Target, the transcriptional regulator TrmB from Methanohalobium: MIDFACKEFELDDVLKCALNLTKSELDIMNYFLRDTDRWVTTENIATELKLDLSTVQKAVKKLHSNEVLKRSQNNLDNGGYVYIYRIYSRREIKNLIMDIVYTWVNRVDNELDQWIMGEQDKQYSKSEKAPI

Starting antibody Fv, numbered sequentially along each chain: VH: QVQLQQPGAELVKPGASVKLSCKASGYVNNYYPMHWVKQRPGHGLEWIGEIIPKLGLTNYNEKIQKKATLTADKSSSTAFMQLSSLTSEDSAVYYCARLTPSGRENVWGAGTTVTVSS VL: DILLTQSPAILSVSPGERVSFSCRASQSVETDLHWYQQRTNGSPRLLIKYAERLQSGIPSRFSGSGSGTDFTLSINSVESEDIANYYCQQTFSSPRTFGSGTKLEIK

Modelled complex:
Amino acid sequence: MIDFACKEFELDDVLKCALNLTKSELDIMNYFLRDTDRWVTTENIATELKLDLSTVQKAVKKLHSNEVLKRSQNNLDNGGYVYIYRIYSRREIKNLIMDIVYTWVNRVDNELDQWIMGEQDKQYSKSEKAPI
Amino acid sequence: QVQLQQPGAELVKPGASVKLSCKASGYVNNYYPMHWVKQRPGHGLEWIGEIIPKLGLTNYNEKIQKKATLTADKSSSTAFMQLSSLTSEDSAVYYCARLTPSGRENVWGAGTTVTVSS
Amino acid sequence: DILLTQSPAILSVSPGERVSFSCRASQSVETDLHWYQQRTNGSPRLLIKYAERLQSGIPSRFSGSGSGTDFTLSINSVESEDIANYYCQQTFSSPRTFGSGTKLEIK
């Protein structure tokens, strides 16, 4: 980590990297973070952010499956229903991200240990095939 | 999932020391904290502290007498708690637990019953 | 240290009844309050995390509610396997602390 200690992290960078988010997915997450007490539909989000509804639906599904959002169901008078979503608390989000960070550190450590141990094969077993 | 293995019982004399072990197996992440919890007969649960096994970093319950020392063997995925200057107040079941911040892992050992007999 | 007071110490109910366990914190723990079950001779088992979130593998008859200082664990239809001690735990402030517990008995 050259210069890592000298760089400032922005919260958006942390969220995007830790949760593997696209820009639009991050924008939708930040929408929820503006008011963590509010339950909203994907249609509400699409209208307010001027985003395509299918893009919002995919992002919200990803955020829910990653335990960033909780989901509930509002029944409609006509026999249908709609999902509503609300973000977990900022402390819960921090704890989720820290679990992800611990997993990354462990993966990096294991990969570097494997590299140090190397393969049991000789150096020349890695010869490349000629480009075709 | 991680599995935690603890010895069942330890019988010790007052004033002695004992070293309790907690061996992790299965999917092991040594960067996750290992917690230790005390339960006296007829009493609730009391958090003793935690250690990050890979780094040796510890955090103790400062309200409890500094009775316990937490260590870890970096190579064997084993956490240890040493209890010193034992008295009858130290007779309890001692659990190790893998408790991740999100609650994704919440795994407890079976506990070690320590009996301090005068 | 944050004190967690559980009441009552013993709950005695008939099978199929709804039961509620109370946990009161000496200061706000926001939603960093968790519920554990411990059967006789068993290890603690997480039921509810962050006041209301059901842990994976726990029956849906268990639920949690509350925030700040007042928290409730509920079983909507008690079964014989639910005979155990129930503990609340806070992780808002170090040291982590547990409540004194409530024992559930079946008549």
């Amino acid at each position: 980590m050259i210069d890592f200690a000298c760089k400032e992290f922005e919260l958006d960078d942390v969220l995007k990297c830790a949760l593997n988010l696209t820009k639009s997915e991050l924008d939708i997450m930040n929408y929820f973070l503006r008011d963590t007490d509010r339950w909203v539909t994907t249609e509400n989000i699409a209208t307010e952010l001027k985003l395509d509804l299918s893009t919002v639906q995919k992002a919200v599904k990803k955020l829910h499956s990653n335990e960033v959002l909780k989901r509930s169901q509002n029944n409609l008078d006509n026999g249908g229903y709609v999902y509503i979503y609300r973000i977990y608390s900022r402390r819960e989000i921090k704890n989720l991200i820290m679990d992800i960070v611990y997993t990354w550190v462990n993966r990096v450590d294991n990969e570097l240990d494997q590299w140090i141990m190397g393969e049991q094969d000789k150096q020349y077993s890695k010869s490349e095939k000629a480009p075709i | 999932q991680v599995q935690l293995q603890q010895p069942g019982a330890e019988l010790v004399k007052p004033g002695a020391s004992v070293k309790l072990s907690c061996k992790a197996s299965g999917y092991v992440n040594n960067y996750y904290p290992m917690h230790w919890v005390k339960q006296r007969p007829g009493h609730g649960l009391e958090w003793i502290g935690e250690i990050i096994p890979k780094l040796g970093l510890t955090n103790y319950n400062e309200k409890i007498q500094k009775k316990a020392t937490l260590t870890a063997d970096k190579s064997s995925s084993t956490a240890f708690m040493q209890l010193s200057s034992l008295t009858s107040e130290d007779s309890a079941v001692y659990y190790c637990a893998r408790l991740t911040p999100s609650g994704r892992e919440n795994v407890w050992g079976a506990g070690t019953t320590v009996t301090v007999s005068s | 240290d944050i004190l967690l007071t559980q009441s009552p110490a013993i709950l005695s109910v008939s099978p199929g009844e709804r039961v509620s366990f109370s946990c009161r914190a000496s200061q706000s723990v926001e939603t960093d309050l968790h519920w554990y079950q411990q059967r006789t001779n068993g290890s603690p088992r997480l039921l509810i995390k962050y006041a209301e979130r059901l842990q994976s593998g726990i029956p849906s008859r268990f639920s949690g509610s509350g925030s700040g200082t007042d928290f409730t664990l509920s079983i909507n239809s008690v079964e014989s396997e639910d005979i155990a001690n129930y503990y609340c735990q806070q992780t808002f402030s170090s040291p982590r602390t547990f409540g004194s517990g409530t024992k559930l008995e079946i008549k």

All structures and effects on binding described here were computed, not measured.

## Trial 1

The starting design, the first reference, received heavy-chain Y27N and G103R and light-chain Y50I. Heavy-chain Y27 and G103 had only grazed target N106 and D99, respectively, whereas light-chain Y50 had packed against target E92 and hydrogen-bonded to N95.

The combination was predicted to diminish binding and was not kept. The variant could not be placed reliably on the target. Isoleucine lacks the ring and hydroxyl of tyrosine, making Y50I a plausible but unisolated cause.

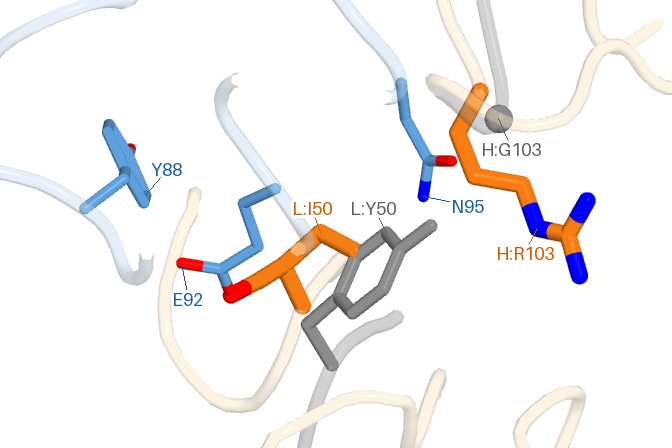
Light-chain Y50I and heavy-chain G103R are shown with target Y88, E92 and N95, with old side chains in gray, new ones in orange and target residues in blue. Here and below, any dashes link polar atoms that lie close in one sampled model; the text goes by what most predictions agree on, which may be fewer bonds.

## Trial 2

Light-chain Y50K and F92Y replaced two aromatic residues. Y50 had contacted target E92 and N95, and F92 had rested against target R91.

A large drop in binding was predicted, and the reference stood. No dependable binding mode emerged. Although lysine could in principle pair with target E92, its flexible chain may be a poor substitute for a flat ring with a fixed hydroxyl.

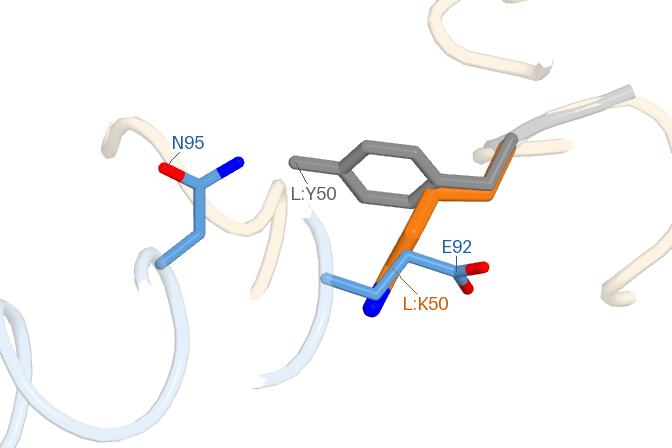
Light-chain Y50K is overlaid on the reference pose beside target E92 and N95.

## Trial 3

Heavy-chain P101K and R104V were combined with light-chain D32N. Heavy-chain P101 had packed against target N95, D99 and Y102, and R104 had lain at the fringe of target E67, L96 and D99. Light-chain D32 had packed and formed a salt bridge with target R91.

These replacements were predicted to diminish binding greatly and were discarded. The variant's position was uncertain. D32N and R104V each removed a charge near an opposite one on the target, which may have weakened the attraction.

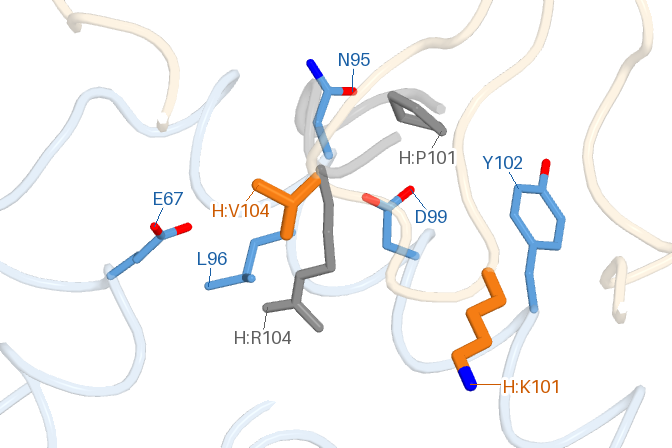
Heavy-chain P101K and R104V are overlaid on the reference pose with target E67, N95, L96, D99 and Y102.

## Trial 4

The heavy chain received Y31M, T100Q and R104Y. Y31 had lain against target V105, N106 and D109. T100 had marginal contact with target D99, as had R104 with target E67, L96 and D99.

Predicted binding fell sharply, leaving the reference unchanged. The model gave no trustworthy pose. Losing the broad ring at heavy-chain 31 or the charge at 104 could have been responsible, as could the longer side chain at 100.

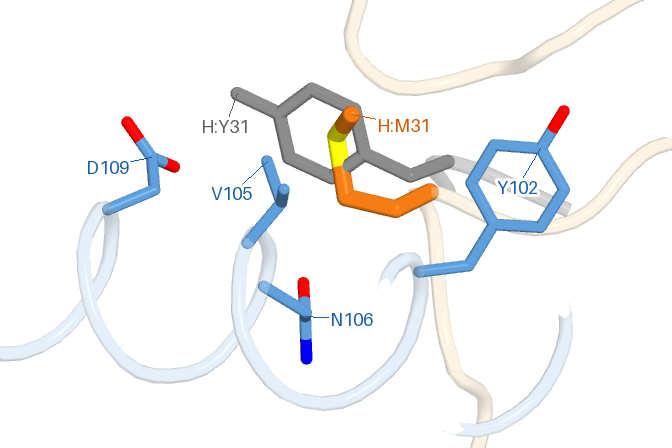
Heavy-chain Y31M is shown with target Y102, V105, N106 and D109.

## Trial 5

Heavy-chain Y31W, Y32Q and P101K were introduced together. Y31 had covered target V105, N106 and D109, Y32 had packed on target Y102 and hydrogen-bonded to T103, and P101 had touched target N95, D99 and Y102.

This set was predicted to boost binding and became the reference. Heavy-chain W31 retained the packing and added a hydrogen bond to target D109, probably through its indole NH. Heavy-chain Q32 kept only the contact with target Y102, and K101 only that with N95. Nearby, the heavy-chain V28 backbone gained a hydrogen bond to target N106, and heavy-chain T100 now packed and hydrogen-bonded with target D99. Light-chain D32 lost its packing on target R91.

The larger ring and new polar contacts may have outweighed the losses, although no replacement could be credited alone. The presence of P101K suggested that it had not been solely responsible for the result of trial 3.

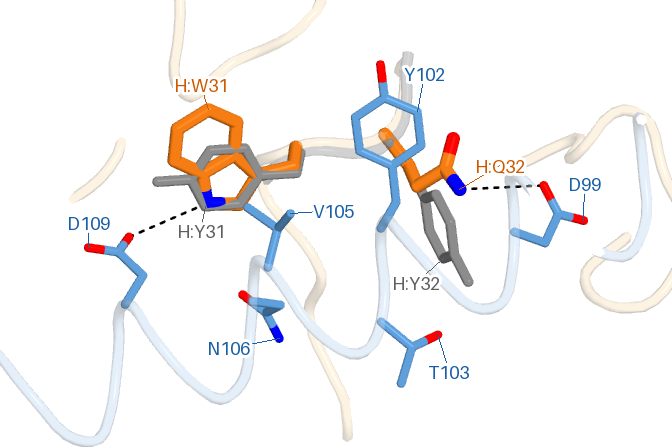
Heavy-chain Y31W and Y32Q are shown with target D99, Y102, T103, V105, N106 and D109.

## Trial 6

Heavy-chain Y27S accompanied light-chain D32E and F92Y. In the current reference, heavy-chain Y27 had hydrogen-bonded to target N106. Light-chain D32 had formed a salt bridge with target R91, against which light-chain F92 had packed.

Together they were predicted to boost binding, and all were carried forward. Light-chain E32 kept the salt bridge, packed on target R91 and hydrogen-bonded to N95, probably because glutamate reaches farther than aspartate. Light-chain Y92 preserved its packing and added a backbone hydrogen bond to target R91; its tolerance here pointed toward Y50K as the liability in trial 2.

These gains apparently offset several costs. Heavy-chain S27 made no lasting contact, light-chain E30 lost its salt bridge to target R91, and heavy-chain K101 came close to that like-charged arginine.

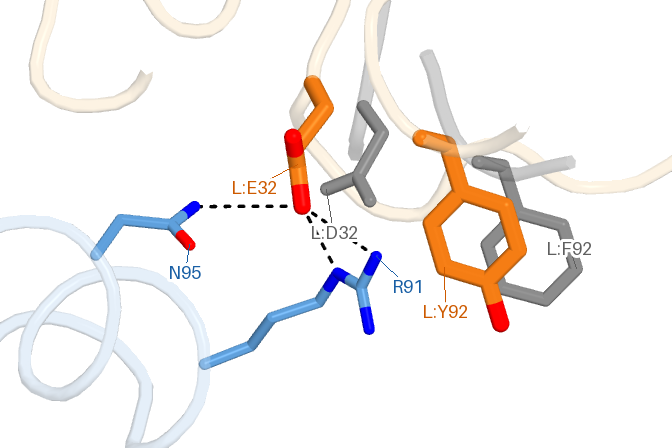
Light-chain D32E and F92Y are shown with target R91 and N95.

## Trial 7

The replacements were heavy-chain S27Y and L57K and light-chain P95V. None of the outgoing residues had consistently touched the target.

Predicted binding was essentially unchanged, so the reference was retained. Heavy-chain Y27 recovered its hydrogen bond to target N106, while the other new residues made no stable contact. Around target R91, light-chain E30 regained its salt bridge and heavy-chain K101 was no longer close, but light-chain Y92 lost its backbone hydrogen bond. The changes may have cancelled out or simply mattered little.

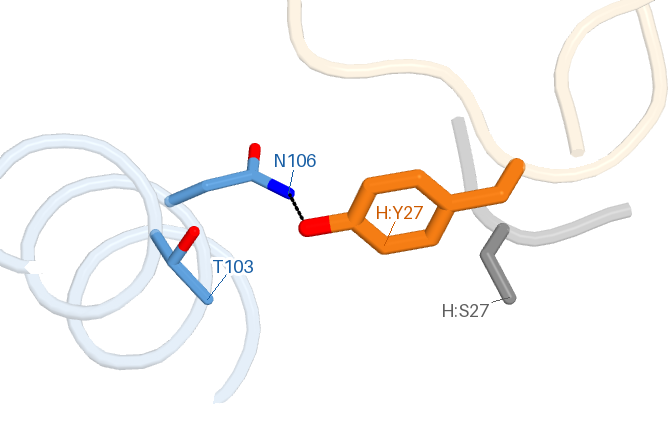
Heavy-chain S27Y is shown with target T103 and N106.

## Trial 8

Heavy-chain T100V and G103P were paired with light-chain T31S. Heavy-chain T100 had packed and hydrogen-bonded with target D99, which G103 had only brushed. Light-chain T31 had hydrogen-bonded to target E92.

The variant was set aside, as it was predicted to diminish binding substantially. Heavy-chain V100 lost contact, P103 remained peripheral, and light-chain S31 only skimmed target S89 and E92. Heavy-chain S102 lost its hydrogen bonds to target D99, and V28 its bond to target N106. New packing of heavy-chain R104 on target D99 and the returning light-chain E30 salt bridge did not compensate.

Valine resembles threonine in shape but lacks its hydroxyl, and proline constrains the backbone. Either may have disrupted the hydrogen bonding around target D99.

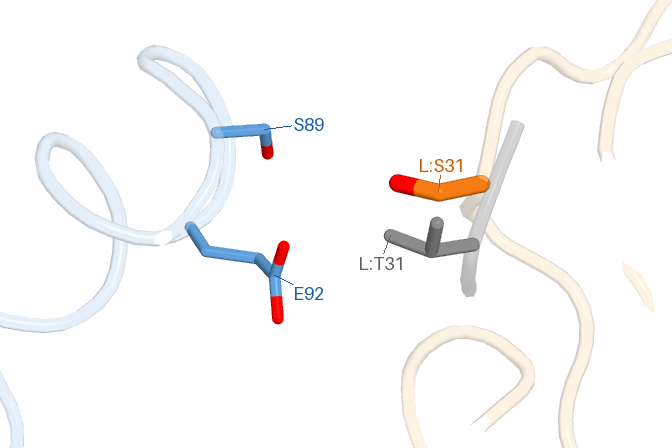
Light-chain T31S is shown with target S89 and E92.

## Trial 9

Heavy-chain G103L was combined with light-chain R96Y. The glycine had made only glancing contact with target D99, and the arginine had no persistent target contact.

A boost in binding was predicted, and the pair entered the reference. Heavy-chain L103 remained marginal and light-chain Y96 stayed off the target, but the heavy-chain K101 backbone gained a hydrogen bond to target D99. Direct contacts of the new side chains did not explain the result; they may have helped to position CDR-H3.

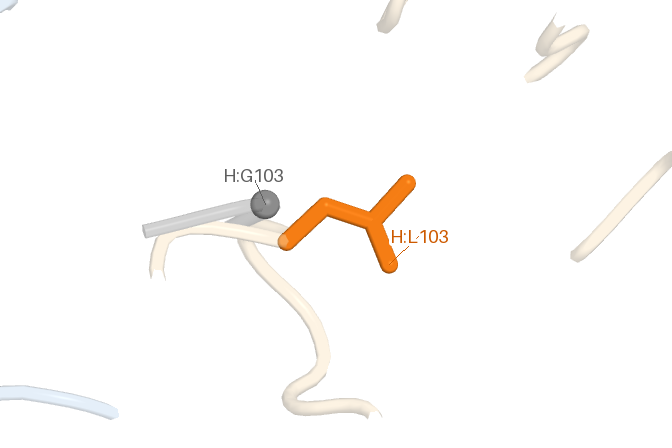
Heavy-chain G103L is shown, with no target residue near enough to be drawn.

## Trial 10

The heavy chain received K54N, S102P and R104S. K54 had formed a salt bridge with target D109. S102 had packed on target D99 and hydrogen-bonded to it through both backbone and side chain. R104 had by now made a salt bridge with target E67, a hydrogen bond to the N66 backbone and packing contact with L96.

These changes were predicted to diminish binding severely and were not adopted. Heavy-chain N54 and P102 scarcely reached their former partners, and S104 made only a backbone hydrogen bond to target D99. Heavy-chain T100 and K101 lost their bonds to target D99, and light-chain K49 lost a salt bridge with target E67. Proline has neither a hydroxyl nor a backbone NH to offer a carboxylate, and removing positive charges opposite acidic residues probably compounded the loss.

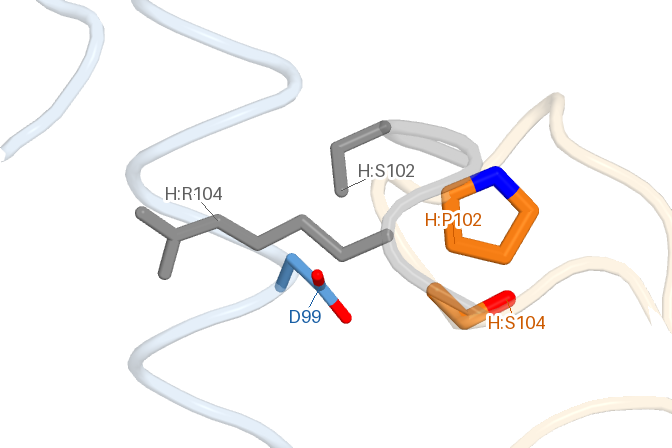
Heavy-chain S102P and R104S are shown with target D99, with the earlier binder overlaid on the new pose.

## Trial 11

Heavy-chain V28L and K101Y were tested with light-chain T31N. The heavy-chain V28 backbone had hydrogen-bonded to target N106, while K101 had packed on target N95 and made a backbone bond to D99. Light-chain T31 had hydrogen-bonded to target E92.

Binding was predicted to diminish, and the reference was kept. Heavy-chain Y101 retained the backbone bond and spread across target N95, D99 and Y102, and light-chain N31 preserved the bond to target E92. Heavy-chain S102 shifted its packing from target D99 to N95, and the light-chain E30 salt bridge reappeared. However, heavy-chain L28 lost contact, T100 lost its bond to target D99, and R104 left target L96. The bulky ring may have gained surface at its neighbours' expense.

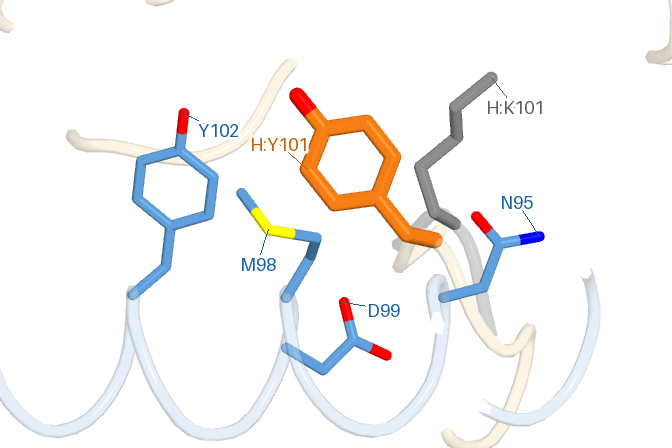
Heavy-chain K101Y is shown with target N95, M98, D99 and Y102.

## Trial 12

The light chain received E30R, T31I and E52S. E30 had been only loosely in contact with target R91, T31 had hydrogen-bonded to target E92, and E52 had formed a salt bridge with target K70.

The prediction was for greatly diminished binding, so none was retained. No reliable complex was obtained. Likely contributors were a positive charge placed near target R91 and the removal of the groups that had paired with target E92 and K70.

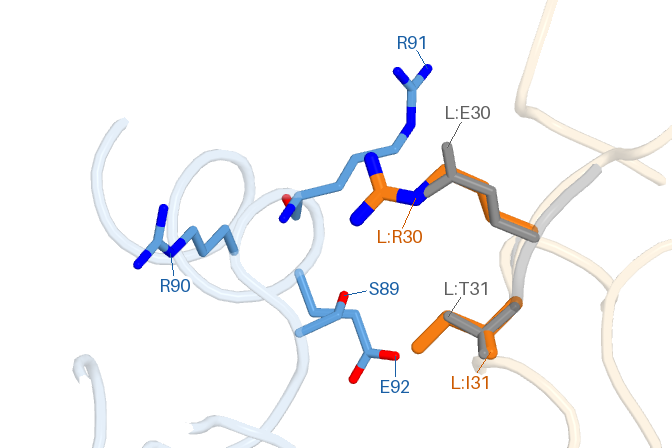
Light-chain E30R and T31I are overlaid on the reference pose with target S89, R90, R91 and E92.

## Trial 13

Heavy-chain T100I was joined by light-chain E32K and E52K. Heavy-chain T100 had hydrogen-bonded to target D99. Light-chain E32 had engaged target R91 and N95, and light-chain E52 had paired with target K70.

This combination was predicted to diminish binding drastically and was dropped. Its placement was unresolved. The charge reversals would have set lysines against target R91 and K70, presumably turning attraction into repulsion, while isoleucine offered no hydroxyl to target D99.

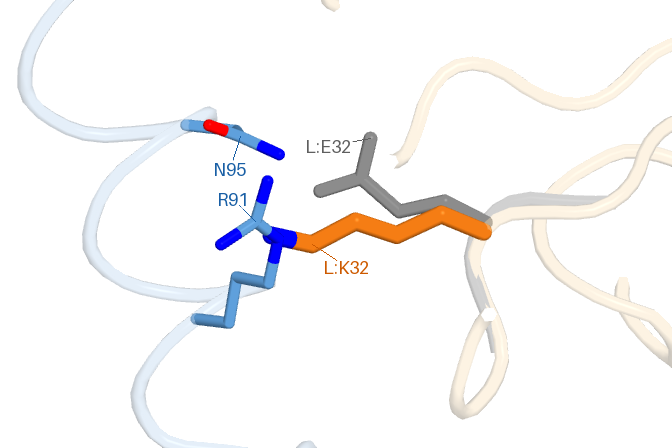
Light-chain E32K is overlaid on the reference pose beside target R91 and N95.

## Trial 14

Heavy-chain V28H was introduced with light-chain K49N and Y50N. Heavy-chain V28 had made a backbone bond to target N106. Light-chain K49, a framework residue, had formed a salt bridge with target E67, and Y50 had contacted target E92 and N95.

The reference remained, since the replacements were predicted to diminish binding. Heavy-chain H28 hardly reached target N106, and light-chain N49 lost contact. Light-chain N50 still packed on target E92 but no longer bonded to N95, probably being too short. The light-chain E30 salt bridge returned, but heavy-chain Q32 and S102 lost packing on target Y102 and D99, respectively, and light-chain Y92 lost its backbone bond to target R91.

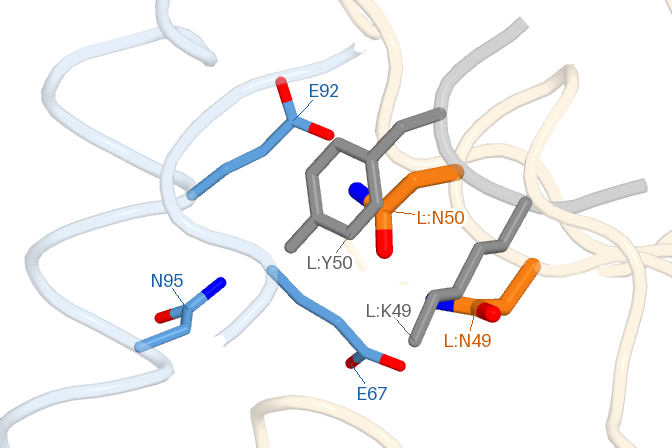
Light-chain Y50N and K49N are shown with target E67, E92 and N95.

## Trial 15

Heavy-chain S102A was combined with light-chain Y50H and Y92D. Heavy-chain S102 had packed and hydrogen-bonded with target D99. Light-chain Y50 had engaged target E92 and N95, and Y92 had packed on target R91 and bonded to it through the backbone.

Diminished binding was predicted, and the variant was not carried forward. Heavy-chain A102 packed on target N95 and D99 and kept the backbone bond, but lacked the hydroxyl. Heavy-chain R104 gained packing on target D99, while light-chain H50 only grazed target E92. Light-chain D92 and E30 formed salt bridges with target R91 as light-chain E32 lost its own, suggesting that the acids competed for one arginine.

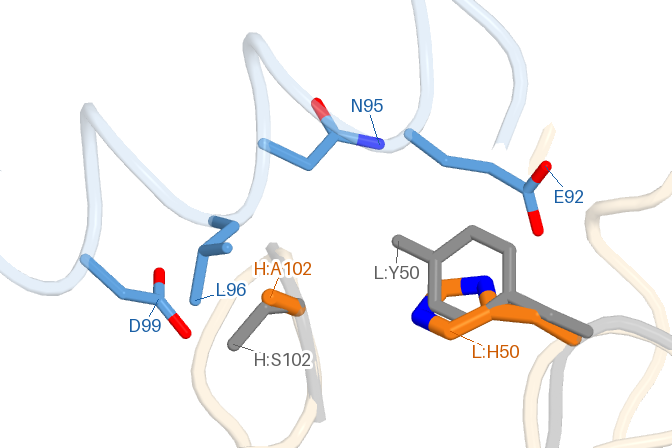
Heavy-chain S102A and light-chain Y50H are shown with target E92, N95, L96 and D99.

## Final design and target preferences

The best design came from trial 9 and was predicted to bind far better than the start, with a confidently modelled interface. It carried heavy-chain Y27S, Y31W, Y32Q, P101K and G103L and light-chain D32E, F92Y and R96Y.

Final sequence: VH: QVQLQQPGAELVKPGASVKLSCKASGSVNNWQPMHWVKQRPGHGLEWIGEIIPKLGLTNYNEKIQKKATLTADKSSSTAFMQLSSLTSEDSAVYYCARLTKSLRENVWGAGTTVTVSS VL: DILLTQSPAILSVSPGERVSFSCRASQSVETELHWYQQRTNGSPRLLIKYAERLQSGIPSRFSGSGSGTDFTLSINSVESEDIANYYCQQTYSSPYTFGSGTKLEIK

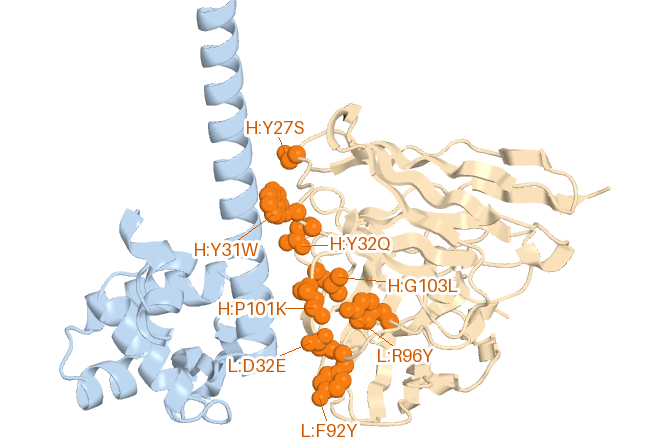
The final complex is shown with the target in pale blue, the binder in pale orange and the side chains that differ from the start as orange spheres.

Because replacements were always tested in groups, preferences at single positions were inferred. The predictions favored hydrogen-bond donors around target D99, supplied by heavy-chain Q32, T100 and S102 and the backbones of K101 and S102. The neighbouring patch of target V105, N106 and D109 suited a large aromatic donor, heavy-chain W31, with heavy-chain V28 and N29 engaging target N106 and Y102. On the light chain, they favored E32 and an aromatic residue at 92 against target R91, with T31 and Y50 serving target E92 and N95. Complementary charges completed the interface: heavy-chain K54 faced target D109, heavy-chain R104 and light-chain K49 faced target E67, light-chain R53 faced target E92, and light-chain E52 faced target K70.

The predictions disfavored combinations that removed or reversed these charges, removed the hydroxyl at heavy-chain 100 or 102, put proline at heavy-chain 102 or 103, or replaced light-chain Y50. Extra packing or an added salt bridge brought no predicted benefit when established hydrogen bonds were lost alongside it.